A minibinder for rice methionine sulfoxide reductase A2-1

The starting design is a 92-residue minibinder that lays its second and third helices against peptide methionine sulfoxide reductase A2-1 from Oryza sativa subsp. japonica. The structures and binding effects described here are plausible, but all are computed rather than measured.

Target sequence: MSDSNPGAANPALGPDADAAAGEGLELAQFAAGCFWSVELTYQRLPGVARTEVGYSQGHRHEPTYRDVCGGGTGHAEVVRVHYDPKACPYEVLLDVFWAKHNPTTLNRQGNDVGTQYRSGIYYYTAEQEKAARDSLAEKQKEWKERIVTEILPATRFYPAEEYHQRYLEKGGQSAKKSCNDPIRCYG

Starting binder sequence: MSKIQKLLKKIMKLLKKLKKILKKMDSNGTKNFDENAQKFMDNAFQINDLFLEIEDDADEDDDDEEEMAKKLKKQLDKYMRRMFRLHKKMGR

The two are predicted to dock like this:
């Protein structure tokens, strides 16, 4: 018998079992740096019905944004995506993931330094795991540097504070599907 | 006063609120950061909704109103950039 039960001992280490996609939808989860721009990217993707920004893959239960910014929680900034696989296959979500960040910089994305800004694909199914690993193998051919993206089962998702949800959209950047406007990160 | 002029005045009032919140956060550092960030984002979202309402009601008949809306959008963008920098300072 294992000495640990992720759902009983530390909920942060357990699976994202509480998540339920709406009828006809599936869940996907990605880390690719600051979650504000990653969320807007997926909001604009046809076939994505809903996005949520939050914290996952760490050990701190119920982290705040300040906790995560402190660097001691082990959490990544993540986006949980609710998508219609008939309109947007998971492989399209992966194409977007690889296109929108540099996956070769360990624990950083551009000027954002810290383990919370790491690259990750967190799968909900065996099919997603296989698709993610296949896509990494193909994407690696395009990079001379080693891709450092982690591919792990999705653990418990902690929603970020409400003011973080749809942050760039709330600030005036369009979330209309297929919008081609450059995403402004204000940095 | 036209409907669009009323909406523009609401936006200007809300932009003044954003400026006040940013000034408070500049002086307070990280004190009450989440509360102040929430108030800021609630007001920014309201401003964006008012811009969308102006777009729904707009015809091509008043260049002064269109120019004012563009100016106010630039002001919102400037305040969003200041808020973004405050978030990044907390993470550093």

The binder's second helix follows a helical stretch of the target, with Asp34, Ala37, Gln38 and Met41 gathered around target Tyr163. From the third helix, Met80, Phe84 and His87 meet a largely aromatic surface that includes target Trp36, Tyr65, Tyr167 and Tyr186. Binder Thr30 hydrogen-bonds to target Arg66, while binder Asp77 and Lys88 form salt bridges with target Arg184 and Asp112, respectively. Each trial modifies the best design so far, which I call the reference.

In the first trial, the binder bearing Leu76Arg is predicted to engage the target slightly more tightly than the starting design does. The leucine, on the third helix, only grazes target Gly171, whereas arginine rests against it and hydrogen-bonds to its backbone. A long side chain with a donor at its tip probably suits this accessible main chain. Arg76 is carried forward.

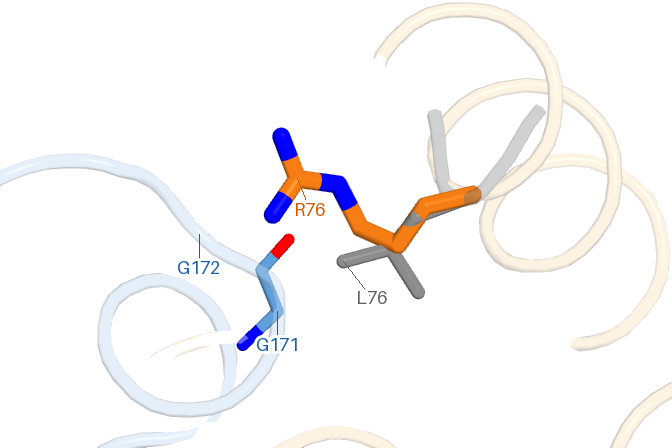
Leu76Arg beside target Gly171 and Gly172, with the old side chain gray, the new one orange and target residues blue. These views use one predicted model apiece and draw its polar contacts as dashes; the text goes by what most predictions agree on, which may be fewer bonds.

Introduced together, Phe45Gly and Phe84Tyr are a predicted improvement for binding. Glycine gives up most of the contact that position 45, on the second helix, has with target Lys170. Tyr84 keeps a ring against target Trp36 and Tyr186 and adds a hydroxyl, though contact with Gly187 drops away in this model. These contacts do not explain the gain, and neither change can take the credit alone. Both enter the reference.

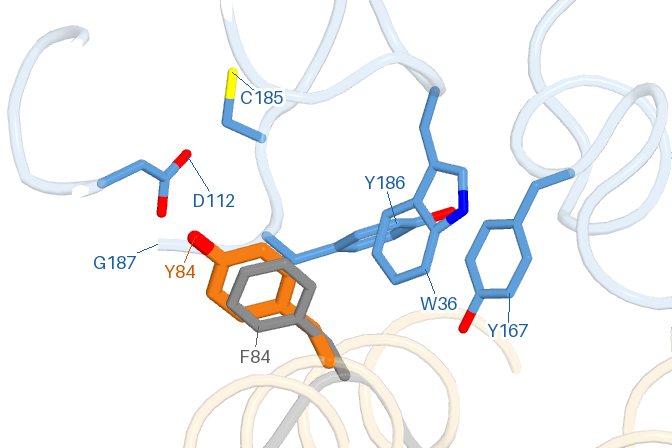
Phe84Tyr among target Trp36, Asp112, Tyr167, Tyr186 and Gly187.

My expectation from the models is that Gln38Met with Gly91Phe leaves binding about unchanged. Phe91, in the binder's tail, reaches target Tyr65, Arg66 and Cys69, where glycine only brushes Cys69. Met38, however, loses glutamine's hydrogen bond to the target Tyr163 backbone, and binder Asp34 also lets go of that tyrosine. New packing may offset lost polar contacts. Neither change is kept.

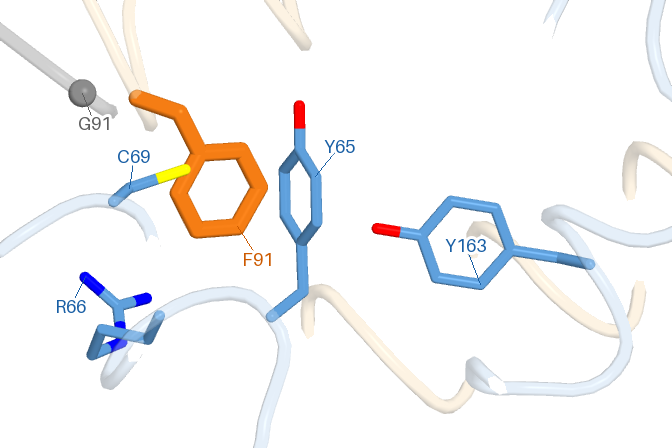
Gly91Phe with target Tyr65, Arg66, Cys69 and Tyr163.

The variant with Arg81Ala and Met90Leu behaves in the prediction as a binder equivalent to the reference. Both changes trim contacts from the third helix: Ala81 scarcely reaches target Tyr186, on which arginine leans, and Leu90 holds target Tyr65 but releases Arg66. The lost contacts seem to matter little, and the reference stands.

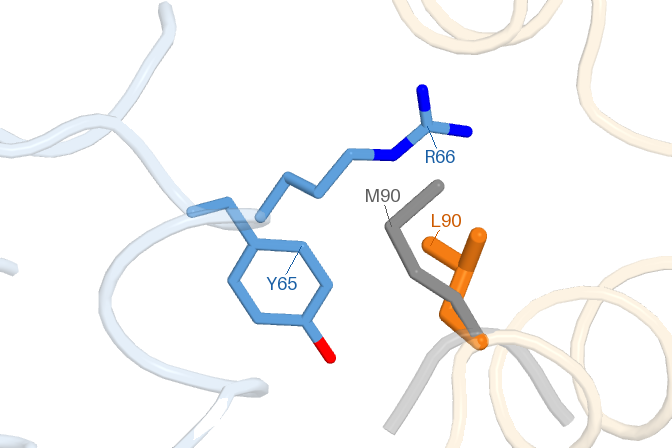
Met90Leu next to target Tyr65 and Arg66.

Where Asn32Asp and Arg81Ala are made together, the computed affinity is preserved. Binder position 32 lies in a loop and has no persistent contact with the target as either amide or acid. Ala81 again withdraws from target Tyr186, while binder Arg92 picks up target Phe35. The pair is not carried forward.

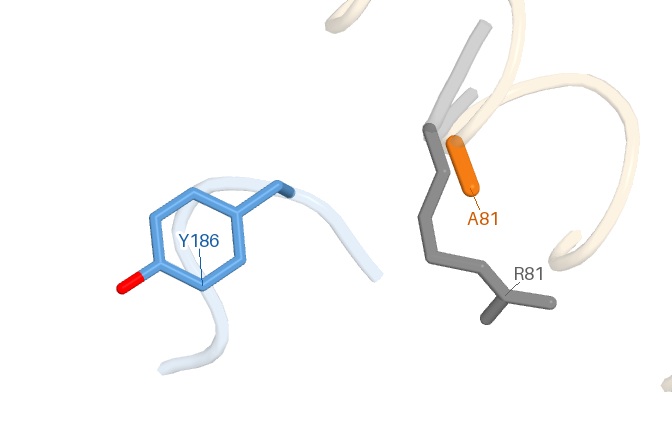
Arg81Ala opposite target Tyr186.

The binder bearing Arg81Gly alone is predicted to engage the target about as tightly as the reference does. Removing the side chain all but ends its contact with target Tyr186, and glycine is generally a poor helix former. I infer that the arginine's packing contributes little, although Arg81 stays in the reference.

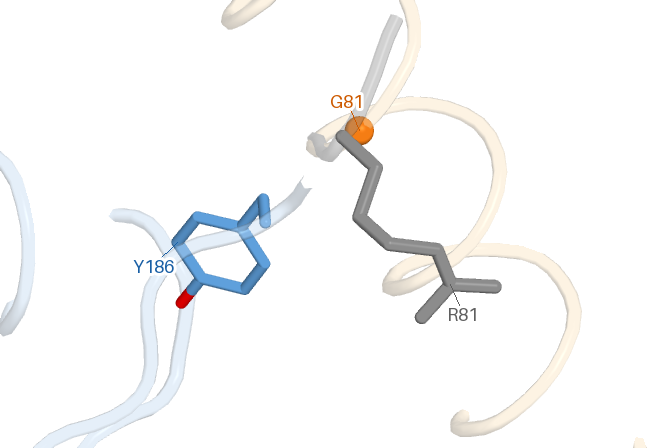
Arg81Gly opposite target Tyr186.

Introduced into the third helix, Met80Phe is a slight improvement for modelled binding. The ring meets the same target residues as methionine, Tyr167, Gly171 and Tyr186, and may fit a little more snugly against the tyrosines. The effect could also be indirect, since binder His87 gains a hydrogen bond to target Tyr65 while leaving Tyr163. Phe80 joins the reference.

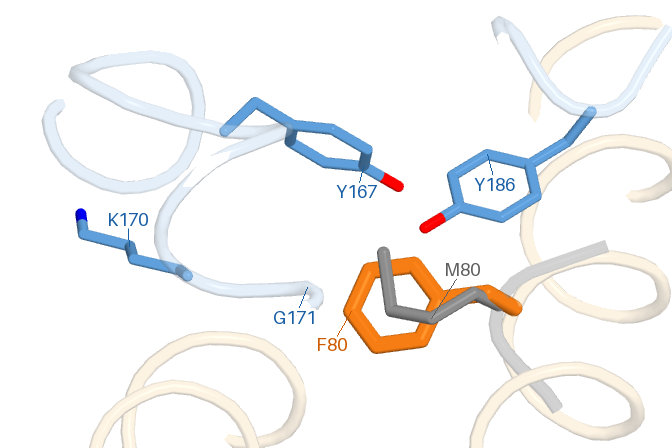
Met80Phe among target Tyr167, Lys170, Gly171 and Tyr186.

For Thr30Trp with Ala44Trp, the prediction is that binding weakens greatly. In the binder's loop, Trp30 trades threonine's hydrogen bonds to target Arg66 for packing against Tyr65, Arg66 and Cys69. On the second helix, where alanine hardly reaches target Lys170, Trp44 bonds to that residue's backbone and presses on Gly171. Meanwhile binder Arg76 loses its hold on Gly171, and binder Asn48 shifts its backbone hydrogen bond from target Glu169 to Lys170. The bulky rings may displace useful polar contacts, but I cannot divide the blame between them. Both are dropped.

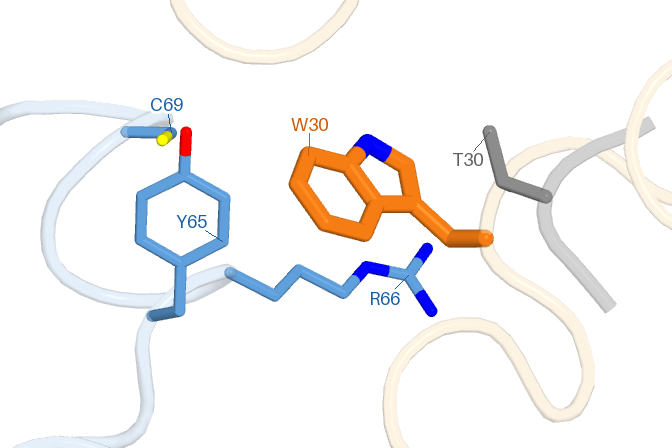
Thr30Trp beside target Tyr65, Arg66 and Cys69.

The variant with Asn48Gln and Gly91Ala is modelled as roughly equivalent to the reference. The longer amide at position 48, on the second helix, lies against target Gly172 instead of bonding to the Glu169 backbone. Ala91 makes firmer contact with target Cys69 than glycine does. These effects may be small or may cancel, and neither change is retained.

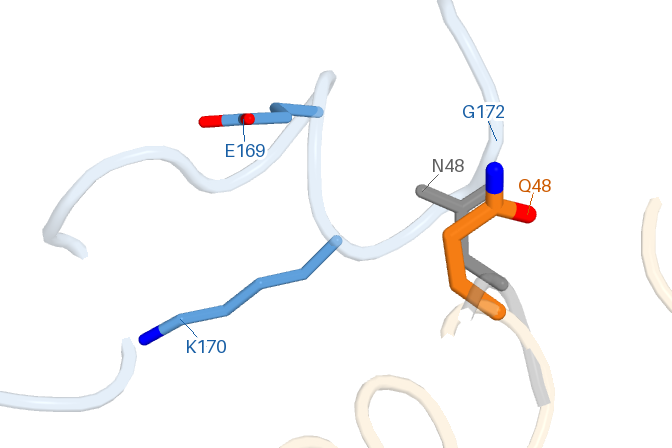
Asn48Gln near target Glu169, Lys170 and Gly172.

Where Asp77Glu is made in the binder's third helix, predicted affinity holds steady. Glutamate maintains the salt bridge to target Arg184 and, with its extra methylene, also touches Tyr186. That added reach apparently buys little, so Asp77 remains.

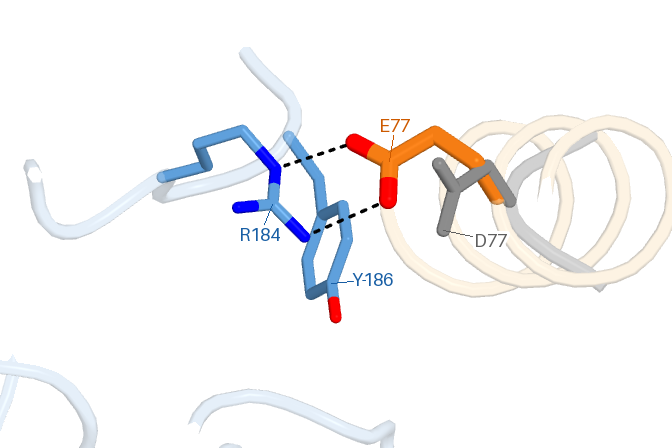
Binder Asp77Glu with target Arg184 and Tyr186.

The binder bearing Met41Val and Gly45Glu is expected to hold the target about as tightly as the reference does. Valine, though shorter, still meets target Tyr163, Tyr167 and Lys170, and Glu45 restores packing against Lys170. Elsewhere, binder Asp34 and His87 lose their hydrogen bonds to target Tyr163 and Tyr65, and binder Arg76 comes near the like charge of target Arg184. Gains and losses plausibly balance, and the reference is unchanged.

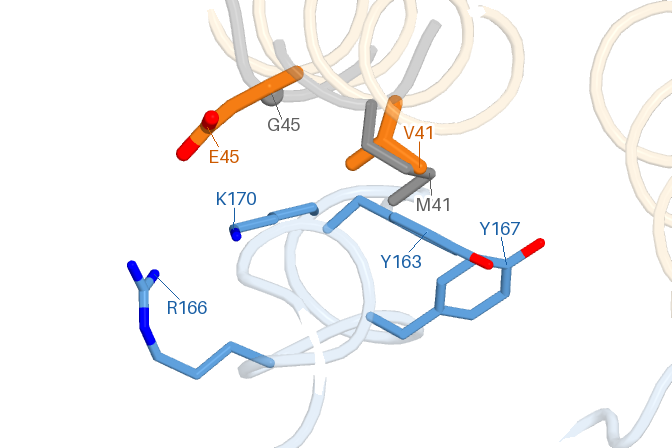
Met41Val and Gly45Glu along target Tyr163, Arg166, Tyr167 and Lys170.

Made together in the third helix, Phe80Met and Leu86His are an improvement for computed binding, and both are adopted. Met80 has the same target partners as the ring, and position 86 has no lasting target contact before or after. Elsewhere, binder Phe33, His87 and Arg92 gain packing against target Tyr163, Tyr167 and Trp36, respectively, while binder Lys88 loses its salt bridge. Because position 80 is methionine again, this design differs only by Leu86His from the reference that preceded Met80Phe, and it ranks above that one too. This points to His86, perhaps acting through the way the helix sits.

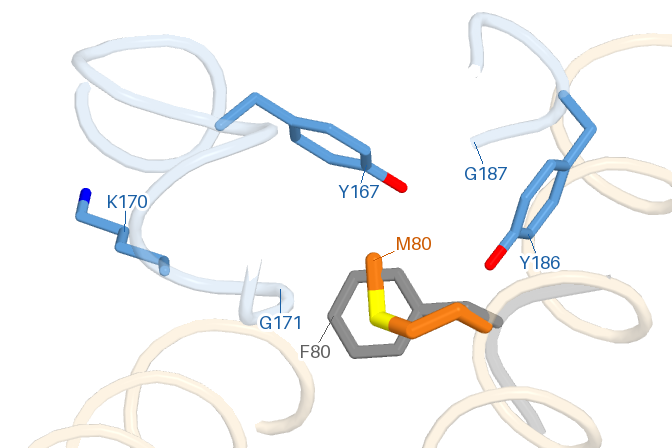
Phe80Met among target Tyr167, Lys170, Gly171, Tyr186 and Gly187.

My reading of the prediction is that Gln38Glu leaves binding essentially unchanged. Glutamate has nearly the shape of glutamine, and the model retains both the packing against target Glu162 and Tyr163 and the hydrogen bond to the Tyr163 backbone. The new charge seems tolerated despite its acidic neighbour, but the reference keeps Gln38.

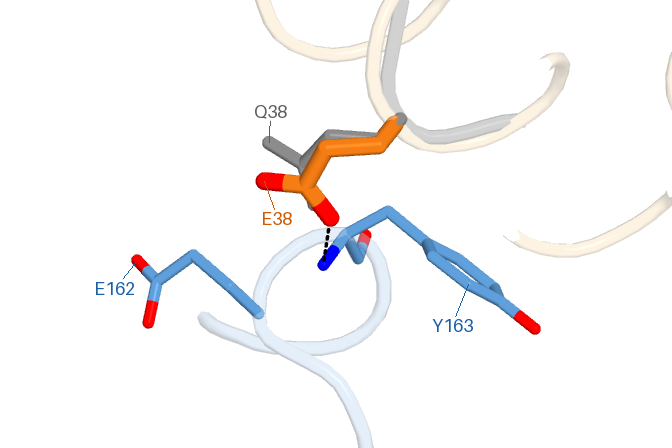
Gln38Glu beside target Glu162 and Tyr163.

Variant His87Phe behaves, as computed, much like the reference. Histidine packs against target Trp36, Tyr65 and Tyr167 and hydrogen-bonds to the tyrosines. Phenylalanine cannot make those bonds, but it extends the packing to target Tyr163 and His164. Broader ring contact probably compensates in this aromatic setting. His87 stays.

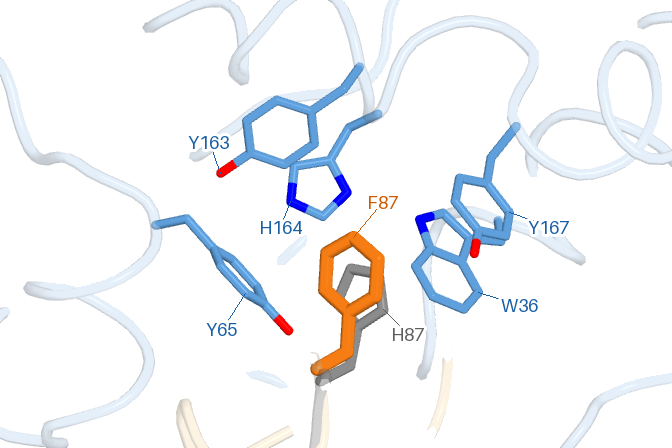
His87Phe among target Trp36, Tyr65, Tyr163, His164 and Tyr167.

Where Asp77Ile and Tyr84Ile are made, the binder's modelled affinity is preserved. Binder Asp77 only skims target Gly171 and Arg184 in the current reference, so there is no salt bridge to forfeit, and Ile77 settles on target Tyr186. Ile84 keeps target Trp36 and Tyr186 and exchanges Gly187 for Tyr167. Binder Arg76 loses its grip on target Gly171, but new salt bridges from binder Glu55 and Arg92 to target Lys176 and Asp112 may compensate. Neither change is taken up.

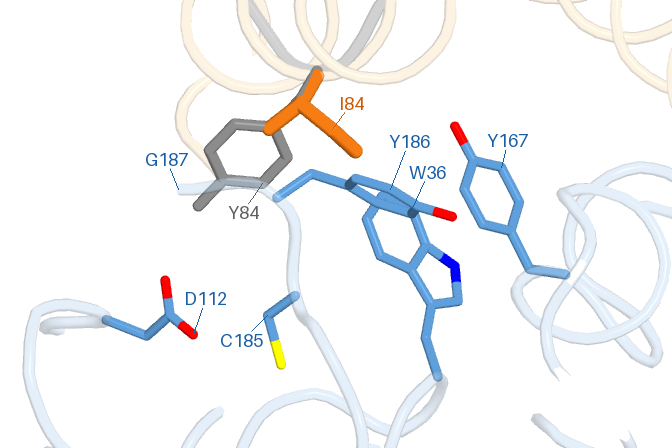
Tyr84Ile among target Trp36, Asp112, Tyr167, Tyr186 and Gly187.

The binder bearing Arg92Met is predicted to engage the target about as tightly as the reference does. The terminal arginine lies on target Trp36, hydrogen-bonds to Tyr65 and pairs with target Glu77, whereas methionine finds no stable partner. Contacts from a mobile chain end may be worth little, or new packing by binder Asn48, His87 and Met90 may cover the loss. Arg92 is retained.

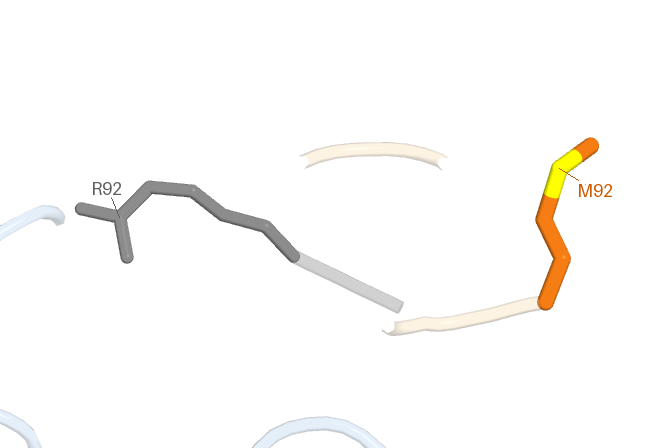
Arg92Met, with the old binder laid onto the new pose and no target residue near enough to draw.

Introduced together, Asp49Asn and Arg81Ala are neutral for predicted binding. Position 49, on the second helix, makes no sustained target contact in either form. Ala81 once more gives up most of the contact with target Tyr186, consistent with that packing being dispensable. The reference stands.

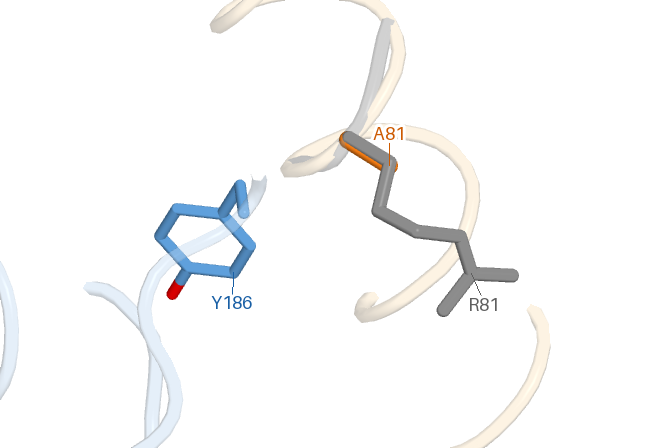
Arg81Ala beside target Tyr186.

The best design of the series is the one from the Phe80Met and Leu86His trial. It differs from the start by Phe45Gly, Leu76Arg, Phe84Tyr and Leu86His, is predicted to bind far better, and has a confidently modelled interface.

Final binder sequence: MSKIQKLLKKIMKLLKKLKKILKKMDSNGTKNFDENAQKFMDNAGQINDLFLEIEDDADEDDDDEEEMAKKLKKQRDKYMRRMYRHHKKMGR

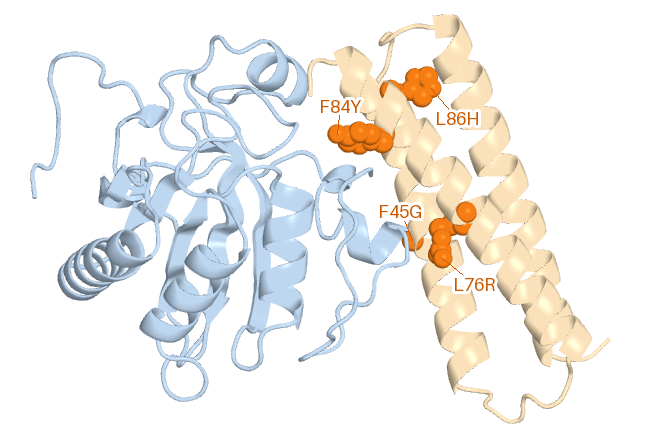
The whole final complex, with the target pale blue, the binder pale orange and side chains that differ from the start as orange spheres.

The predictions favor a binder that covers this target's aromatic surface and hydrogen-bonds around its edges. Binder positions 33, 34, 37, 38 and 41 surround target Tyr163 with a mixture of nonpolar and hydrogen-bonding side chains. Positions 80, 84 and 87 cover target Trp36, Tyr65, Tyr167 and Tyr186 and appear to want substantial packing groups: methionine or phenylalanine at 80, histidine or phenylalanine at 87, and tyrosine at 84, where isoleucine is also tolerated alongside Asp77Ile. Arginine at 76, within reach of the target Gly171 backbone, is slightly favored, and histidine at 86 seems to help indirectly.

Binder positions 81 and 92 can give up their contacts at little predicted cost, and position 45 can do without a large side chain. What the predictions argue against is tryptophan at 30 and 44 together, where added packing comes at the expense of hydrogen bonds to target Arg66 and the backbone of Glu169 and Gly171. Keeping threonine and alanine there is the better-supported choice.